How can a small protein cover a patch of aromatic and aliphatic side chains when charged groups and exposed backbone lie among them? Burying nonpolar surface is favorable, but every polar group buried along with it gives up water and needs a new partner. Here that problem is posed by a DUF3786 domain-containing protein from a Nitrospirota bacterium, and the binder is a 77-residue minibinder. All structures and outcomes below come from computer prediction, and none has been measured.

Target sequence: MAEIISGEDKAWEIIAGLLPEDVCMRTGAQYNDRSKLYTLPSFGTLFSLDPQKKIIMNLEPAGEIFLTRLRYFFVLSLLWYLVKASDAIPGGKLIKPSGMTGGDIFFRGSHVLPLDSIAKKYAHDRRGFRERGLSHGGKVVEYGDVAIELSPFSKVPVTVILWLADDEWEARADILFDSTAQNQLPIDLLWSVAMMSVLIFL

Starting binder sequence: SEFEELLDFMLEYFKPETGDSDEELKEAAEFLYEKRGITEEFAKAFQFGSSSGTFSISEAANFFIQAYEVLKEIEEQ

Folding the sequences together gives this model.
Amino acid sequence: MAEIISGEDKAWEIIAGLLPEDVCMRTGAQYNDRSKLYTLPSFGTLFSLDPQKKIIMNLEPAGEIFLTRLRYFFVLSLLWYLVKASDAIPGGKLIKPSGMTGGDIFFRGSHVLPLDSIAKKYAHDRRGFRERGLSHGGKVVEYGDVAIELSPFSKVPVTVILWLADDEWEARADILFDSTAQNQLPIDLLWSVAMMSVLIFL
Amino acid sequence: SEFEELLDFMLEYFKPETGDSDEELKEAAEFLYEKRGITEEFAKAFQFGSSSGTFSISEAANFFIQAYEVLKEIEEQ
């Protein structure tokens, strides 16, 4: 075996052979038969994917960071989401990432993800946390002192919870997935999604 | 030690793919182990994945180093 095909190129080859109607049904993407492009929402903004040219483009300025600073987290997770996402529907039951298969390794303690940096930045700033989450297409949900449910992908919601500091306790932050998350992406790419979900607050 | 296990893993499997020097990888390993509790066990799981075939060896190594760089940038703020 002289050369190893990249996971990115492998995903593109699979996607090119998939039926657009099936991809759209499983993922929430749309497909334009004339342009041969998929359009998919992620983090409150739109991306196009061209399977023939193997190109991903942000359709709005807000998406640029996901193709630059966050590219290594975003591109593989997006492509494999199109390949692997199932017809499972998020049920609204939230689980700790460490409770998922393989999660005890990938999500061991809060230190692996920079949740402590969220806690430090927003320790006394409920409004700033809320507005930052809303600016990335999140919605407020009722957990902790303030929590945002993000949509990295339509079938992979992520909830970031903030507990503000007070006289007795330091601030802390947590992250939760829907119980169906592993039906959509493998644990290593869910770690990538979790990392992006934390990083957009920083 | 757990630090030495992580460093040895990164030198064997990540260095060939990223082109970083031994010194750069030692600095990364020290940060990842001491600040984020990342061990050889995590690096192995990440490199080989729970769903083999989603990452090439080069992609996993670069992904891991990018994660280090972003985490270091955040810590230095």
């Amino acid at each position: 075996m002289a050369e190893i095909i990249s996971g990115e190129d492998k995903a593109w080859e699979i996607i090119a052979g998939l039926l657009p109607e099936d991809v759209c049904m499983r993922t929430g993407a749309q497909y334009n038969d004339r342009s041969k492009l998929y359009t998919l929402p992620s983090f409150g903004t739109l991306f196009s994917l061209d399977p023939q040219k193997k190109i991903i483009m942000n359709l709005e300025p807000a998406g640029e960071i996901f193709l630059t600073r966050l590219r290594y987290f975003f591109v593989l997770s997006l492509l494999w989401y199109l390949v692997k996402a199932s017809d499972a529907i998020p049920g609204g039951k939230l689980i700790k990432p460490s409770g998922m298969t393989g999660g005890d390794i990938f999500f061991r303690g809060s230190h692996v993800l920079p949740l402590d940096s969220i806690a430090k930045k927003y320790a006394h700033d409920r409004r700033g946390f809320r507005e930052r989450g809303l600016s990335h297409g999140g919605k407020v949900v009722e957990y902790g002192d303030v929590a945002i449910e993000l949509s990295p992908f339509s079938k992979v919601p992520v909830t970031v919870i903030l507990w503000l500091a007070d006289d007795e306790w330091e601030a802390r932050a947590d992250i939760l997935f829907d119980s169906t998350a592993q039906n959509q992406l493998p644990i290593d790419l869910l770690w990538s999604v979790a990392m992006m979900s934390v990083l957009i607050f920083l | 030690s757990e630090f030495e296990e992580l460093l040895d893993f990164m030198l064997e499997y990540f260095k060939p793919e990223t082109g970083d020097s031994d010194e750069e990888l030692k600095e990364a390993a020290e940060f990842l182990y001491e600040k984020r509790g990342i061990t050889e066990e995590f690096a192995k799981a990440f490199q080989f994945g729970s769903s083999s075939g989603t990452f090439s060896i080069s992609e996993a190594a670069n992904f891991f180093i990018q994660a280090y760089e972003v985490l270091k940038e955040i810590e230095e703020q």

In the starting model, the binder's fourth helix lays Phe63, Ala67, Val70, Leu71 and Ile74 across a target surface that includes Tyr72, Phe73, Trp191, Met195, Leu199 and Leu202. The binder's third helix and the following loop cover target Ile105 and Phe106, while Thr54 and Phe55 in that loop reach target Trp80, Leu76 and Leu189. Binder Arg36, Glu41 and Glu73 form salt bridges with target Asp116, Arg108 and Arg69, respectively.

Trial 1 introduces N62H and V70I, and the design scores above the start. Both positions are on the binder's fourth helix. His62 rests against target Tyr72, as the asparagine did. Val70 touched only target Leu199, whereas Ile70, one carbon larger, also reaches Arg69 and Phe73. Nearby, binder Gln66 gains hydrogen bonds to the backbone of target Arg69 and Tyr72. Fuller nonpolar packing is a plausible contributor, though the two mutations cannot be judged separately. Both are carried forward in the running best.

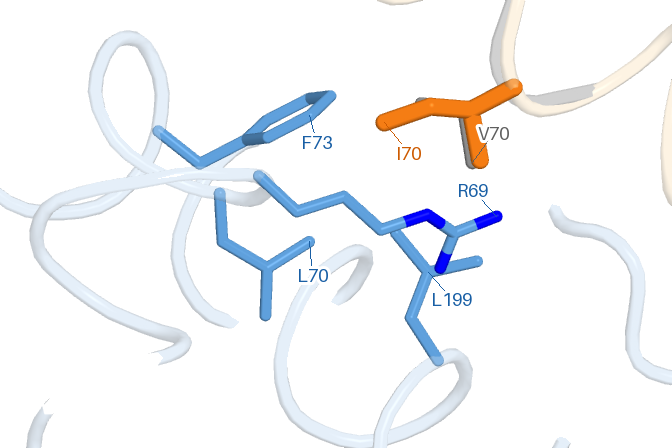
V70I beside target Arg69, Leu70, Phe73 and Leu199, with the old side chain in gray, the new one in orange and target residues in blue. Each close-up shows one of several predicted models, with close polar atoms joined by dashes; the discussion ignores those that don't recur across predictions.

Trial 2, with D20L and A45S, ranks higher than the running best. Binder position 20 lies in a loop and has no lasting contact with the target as either residue. Position 45, on the third helix, meets target Phe106 as both alanine and serine. Binder Gln66 now also touches target Leu70 and exchanges its hydrogen bond to the Arg69 backbone for one to the Arg71 backbone. The mutated residues' own contacts do not explain the gain. This design becomes the running best.

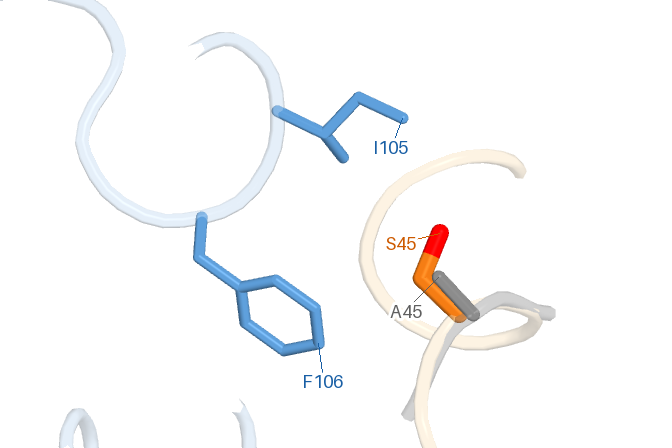
A45S with target Ile105 and Phe106.

Trial 3 pairs E41L with Q66P and scores far below the running best. On the binder's third helix, Glu41 lay against target Ile105 and paired with Arg108, but Leu41 keeps no steady contact. Binder Gln66 touched target Leu70, Tyr72 and Phe73 and hydrogen-bonded to the backbone of Arg71 and Tyr72, of which Pro66 retains only the packing on Tyr72. Proline has no side-chain amide and tends to distort a helix. Either loss of polar pairing could account for the drop, and neither mutation is kept.

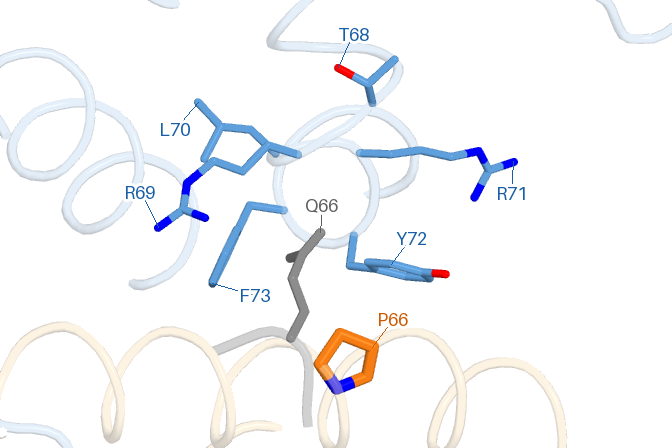
Q66P beside the target stretch from Thr68 to Phe73.

With E59R and I70S, trial 4 also ranks far lower. Glu59, on the binder's fourth helix, contacted target Ser6, Gly7 and Leu76 and hydrogen-bonded to the backbone of Gly7 and Glu8. It sat close to the like charge of Glu8, so arginine might seem a good match, yet Arg59 only grazes Ser6. Binder Ser70 hydrogen-bonds to the target Arg69 backbone but gives up isoleucine's packing against Arg69 and Leu199. The binder shifts, and its Thr54 leaves target Trp80 and Leu189. A new hydrogen bond seems poor compensation for the lost packing, and the design is set aside.

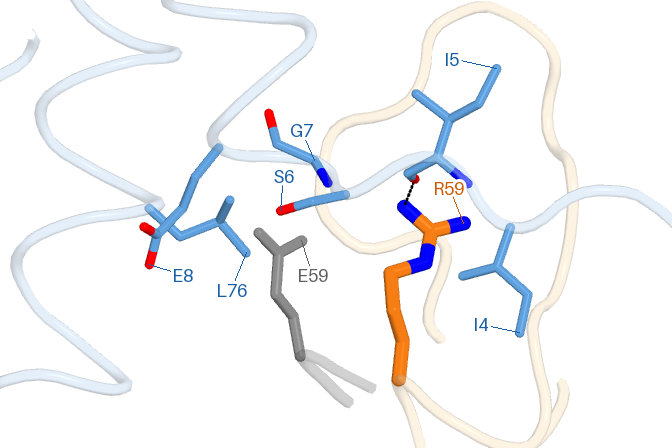
E59R near target Ile4 through Glu8 and Leu76.

In trial 5, T54W and S58Y give a design that scores below the running best. The binder's loop residue Thr54 fitted against target Trp80 and Leu189, hydrogen-bonding to Trp80 through its backbone and also to Asp188. Trp54 touches Ile4 instead, and binder position 58, on the fourth helix, holds no steady contact before or after. The pose moves, with binder Phe55 losing target Leu76 and Asp188. The indole may be too bulky for the space threonine occupied. Both mutations are dropped.

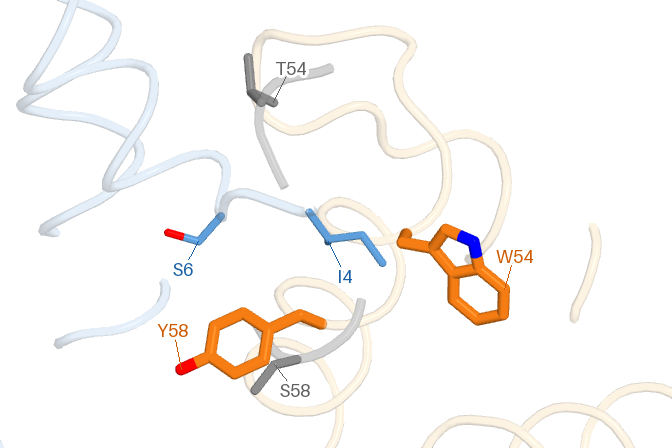
T54W and S58Y with target Ile4 and Ser6, the old binder laid onto the new pose.

Trial 6 tests S45R and Q66E, which together rank lower. Binder Arg45 keeps target Phe106 and extends to Ile105, but Glu66 is left touching only Tyr72. Glutamate has nearly the shape of glutamine, but it lacks the amide NH2 that can donate hydrogen bonds to backbone carbonyls, and its charge is costly to bury. That could explain why the bonds to target Arg71 and Tyr72 disappear, although Arg45 may share in the decline. The running best stands.

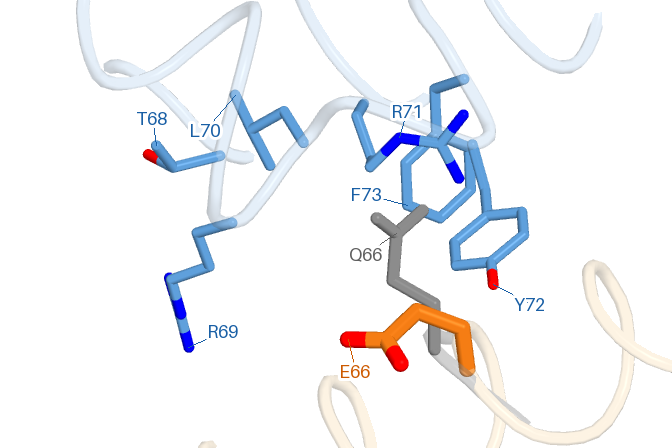
Q66E with target Thr68 through Phe73, including Arg71 and Tyr72.

R36Q and F42I, in trial 7, score far below the running best. From the binder's second helix, Arg36 formed a salt bridge with target Asp116, hydrogen-bonded to the His111 backbone and lay against Pro114. The shorter, neutral Gln36 has only a backbone-to-backbone hydrogen bond with Val112. On the third helix, binder Ile42 still meets target Ile105 and Phe106 but misses Trp191, which the phenyl ring reached. Lost charge pairing and lost aromatic contact are both credible causes, and the pair is discarded.

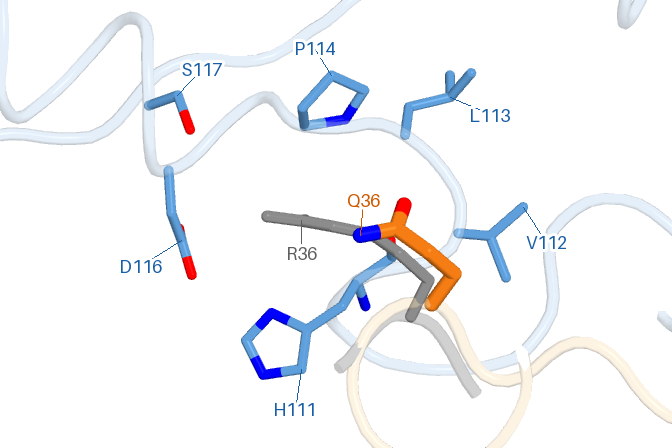
R36Q beside target His111, Val112, Leu113, Pro114, Asp116 and Ser117.

Trial 8 combines I57K and Q66W, both on the binder's fourth helix, and ranks lower. Ile57 had no stable target contact, and Lys57 merely brushes target Glu3. Binder Trp66 lies against target Arg69, Tyr72 and Phe73 and hydrogen-bonds to the Arg69 backbone, but the bonds to Arg71 and Tyr72 are gone. A large ring apparently cannot stand in for the amide's fit, though replacing Ile57 could also disturb the binder's own packing. Neither is retained.

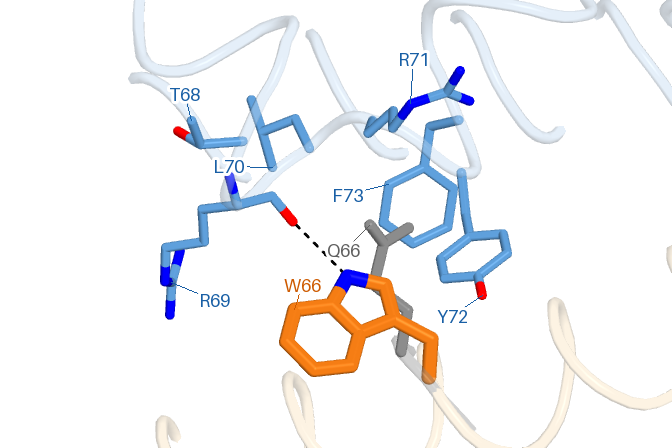
Q66W against target Arg69, Tyr72, Phe73 and their neighbors.

Trial 9 makes F48M and L71M, and the design scores about level with the running best. Binder loop position 48 has no persistent target contact with either side chain. On the fourth helix, Met71 covers target Pro114 and Met195 just as leucine did, suggesting that this spot accepts either medium-sized nonpolar residue. With nothing gained, the running best is unchanged.

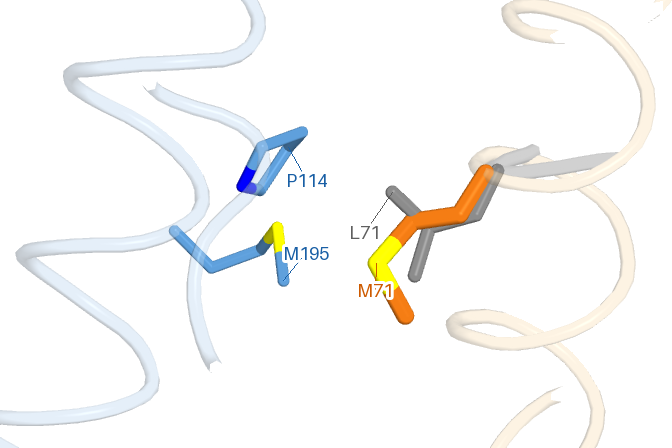
L71M with target Pro114 and Met195.

Trial 10 brings E12K and A60L, and it ranks higher. Neither position 12, on the binder's first helix, nor position 60, on its fourth, steadily touches the target before or after. Elsewhere, binder Phe42 loses contact with target Ile105, so the interface offers no explanation. A change in the binder's internal packing or charge balance is possible but unproven. Both mutations join the running best.

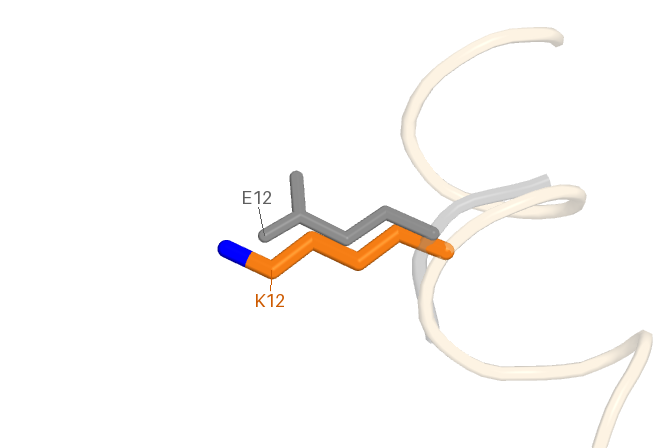
E12K, with no target residue close enough to be drawn.

In trial 11, E41L and Q66E together score far below the new running best. This time binder Leu41 finds target Phe106 and Trp191, but it gives up Ile105 and the salt bridge to Arg108. Binder Glu66 again keeps only target Tyr72. The disruption spreads, as binder Arg36 loses target Pro114 and Asp116 and binder Phe42 loses Phe106. Fresh nonpolar contacts do not appear to repay the missing polar ones, and the design is not kept.

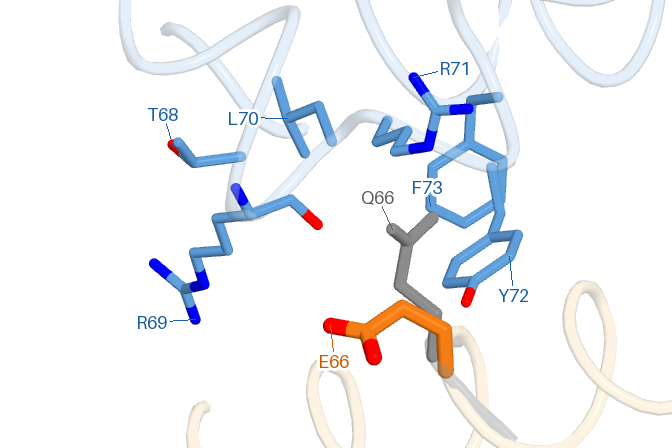
Q66E next to target Thr68, Arg69, Leu70, Arg71, Tyr72 and Phe73.

Q47E and E59S leave trial 12 ranked about the same as the running best. Binder loop residue 47 hydrogen-bonds to target Asp188 through its backbone, and the bond survives the change of side chain. Binder Ser59 makes only glancing contact with target Gly7 and Leu76, and loses the hydrogen bond to the Glu8 backbone along with the repulsion from that residue's charge. These effects may offset each other. Glu59 thus looks replaceable, which cautions against blaming its loss alone for trial 4. The running best stays.

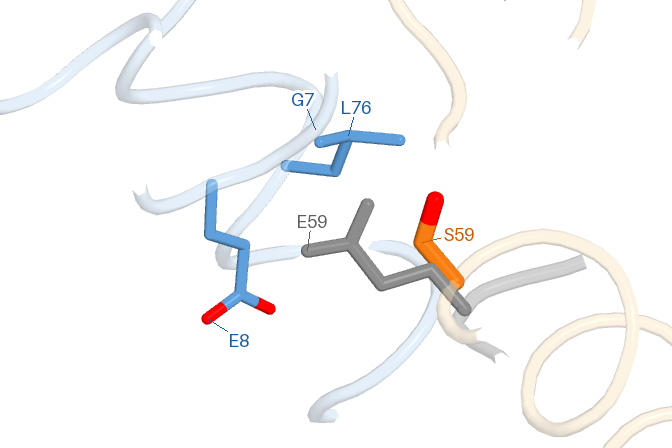
E59S near target Gly7, Glu8 and Leu76.

Trial 13, with F46Y and I70M, ranks lower. In the binder's loop, Tyr46 keeps phenylalanine's contacts with target Phe106 and Asp188, and binder Met70 keeps isoleucine's with Arg69 and Leu199. The differences lie nearby: binder Gln47 loses its bond to target Asp188, binder Phe63 loses Ser192, and binder Gln66 switches from the Arg71 backbone to that of Arg69. The added hydroxyl or the longer, more flexible methionine may unsettle these neighbors. Both are left behind.

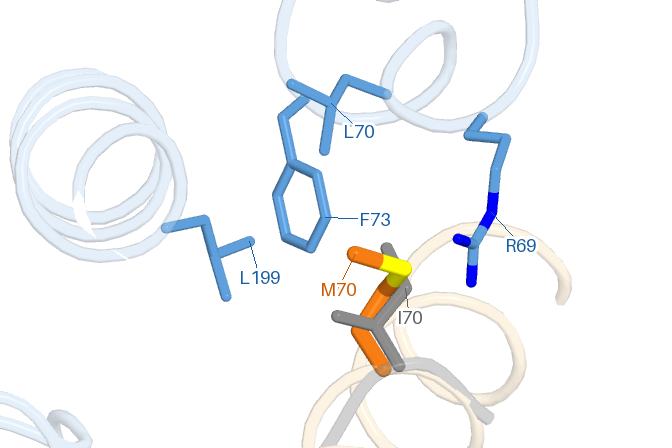
I70M with target Arg69, Leu70, Phe73 and Leu199.

Trial 14 applies I70V and E73Y and scores on a par with the running best. Binder Val70 holds target Leu199 but no longer reaches Arg69, and Tyr73, about a helical turn away, loses glutamate's salt bridge to Arg69 without finding another partner. These contacts with Arg69 therefore seem dispensable, and the gain in trial 1 cannot safely be credited to isoleucine alone. The mutations are not adopted.

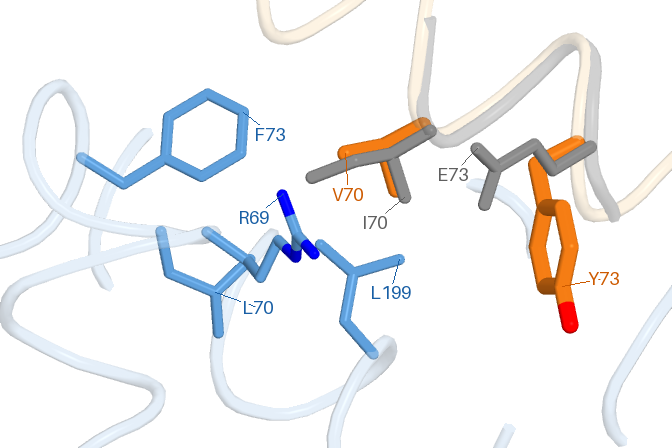
I70V and E73Y beside target Arg69, Leu70, Phe73 and Leu199.

Trial 15 pairs E41G with S45V and ranks far lower. Binder Gly41 has no side chain to meet target Ile105 or Arg108, and glycine can weaken a helix. Binder Val45 touches Ile105 as well as Phe106, but in the following loop, binder Gln47, Ser51 and Thr54 lose their backbone hydrogen bonds to target Asp188, Lys10 and Trp80, respectively. Every design lacking Glu41 falls far behind, which points to its salt bridge, although a second mutation is always present. This pair is dropped too.

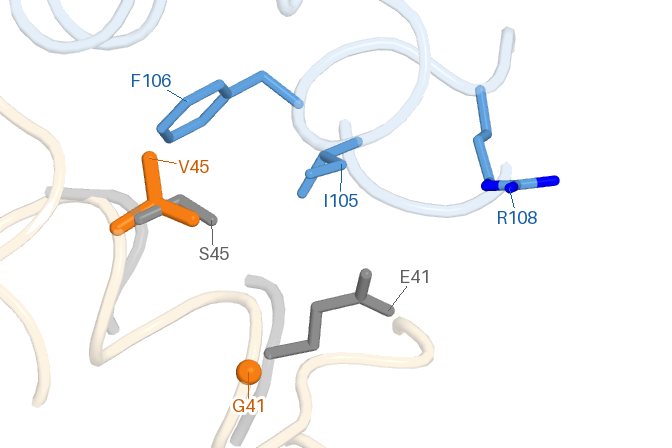
S45V and E41G with target Ile105, Phe106 and Arg108.

The best design overall is the one from trial 10, carrying E12K, D20L, A45S, A60L, N62H and V70I. It ranks far higher than the start, and its interface is predicted with confidence.

Final binder sequence: SEFEELLDFMLKYFKPETGLSDEELKEAAEFLYEKRGITEEFAKSFQFGSSSGTFSISELAHFFIQAYEILKEIEEQ

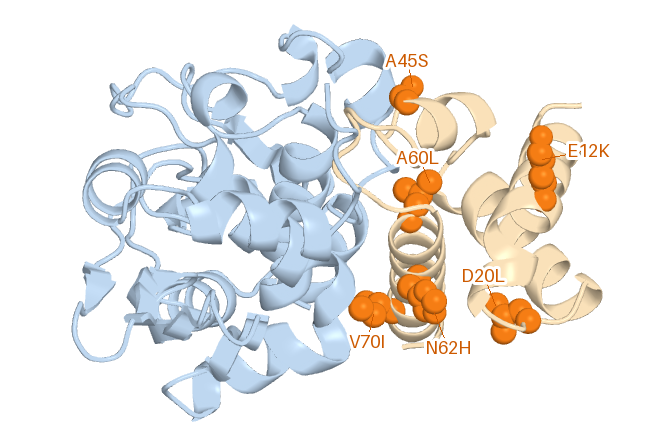
The whole final complex, with the target in pale blue, the binder in pale orange and side chains that differ from the start as orange spheres.

For this target, the predictions favor a nonpolar contact surface held in place by specific polar groups. Binder Phe42 and Phe46 cover target Phe106, Phe55 meets Leu76 and Leu189, and Phe63 sits against Tyr72, Phe73 and Trp191, though positions 55 and 63 were never varied. Isoleucine or valine suits binder position 70 beside target Leu199, and leucine or methionine suits position 71 beside Pro114 and Met195. The favored polar residues are binder Arg36 for target Asp116, Glu41 for Arg108, a neutral Gln66 for the backbone of Arg71 and Tyr72, and a compact Thr54 by Trp80. Binder positions 47, 48 and 73 appear more forgiving, as does 59 toward serine, and positions away from the interface can also affect the ranking.

Because the mutations came in pairs, each preference remains an inference. With that limit, the predictions argue against removing the charge at binder position 36 or 41, replacing the amide at 66, putting bulk at 54, losing the ring at 42, enlarging 45, or combining arginine at 59 with serine at 70.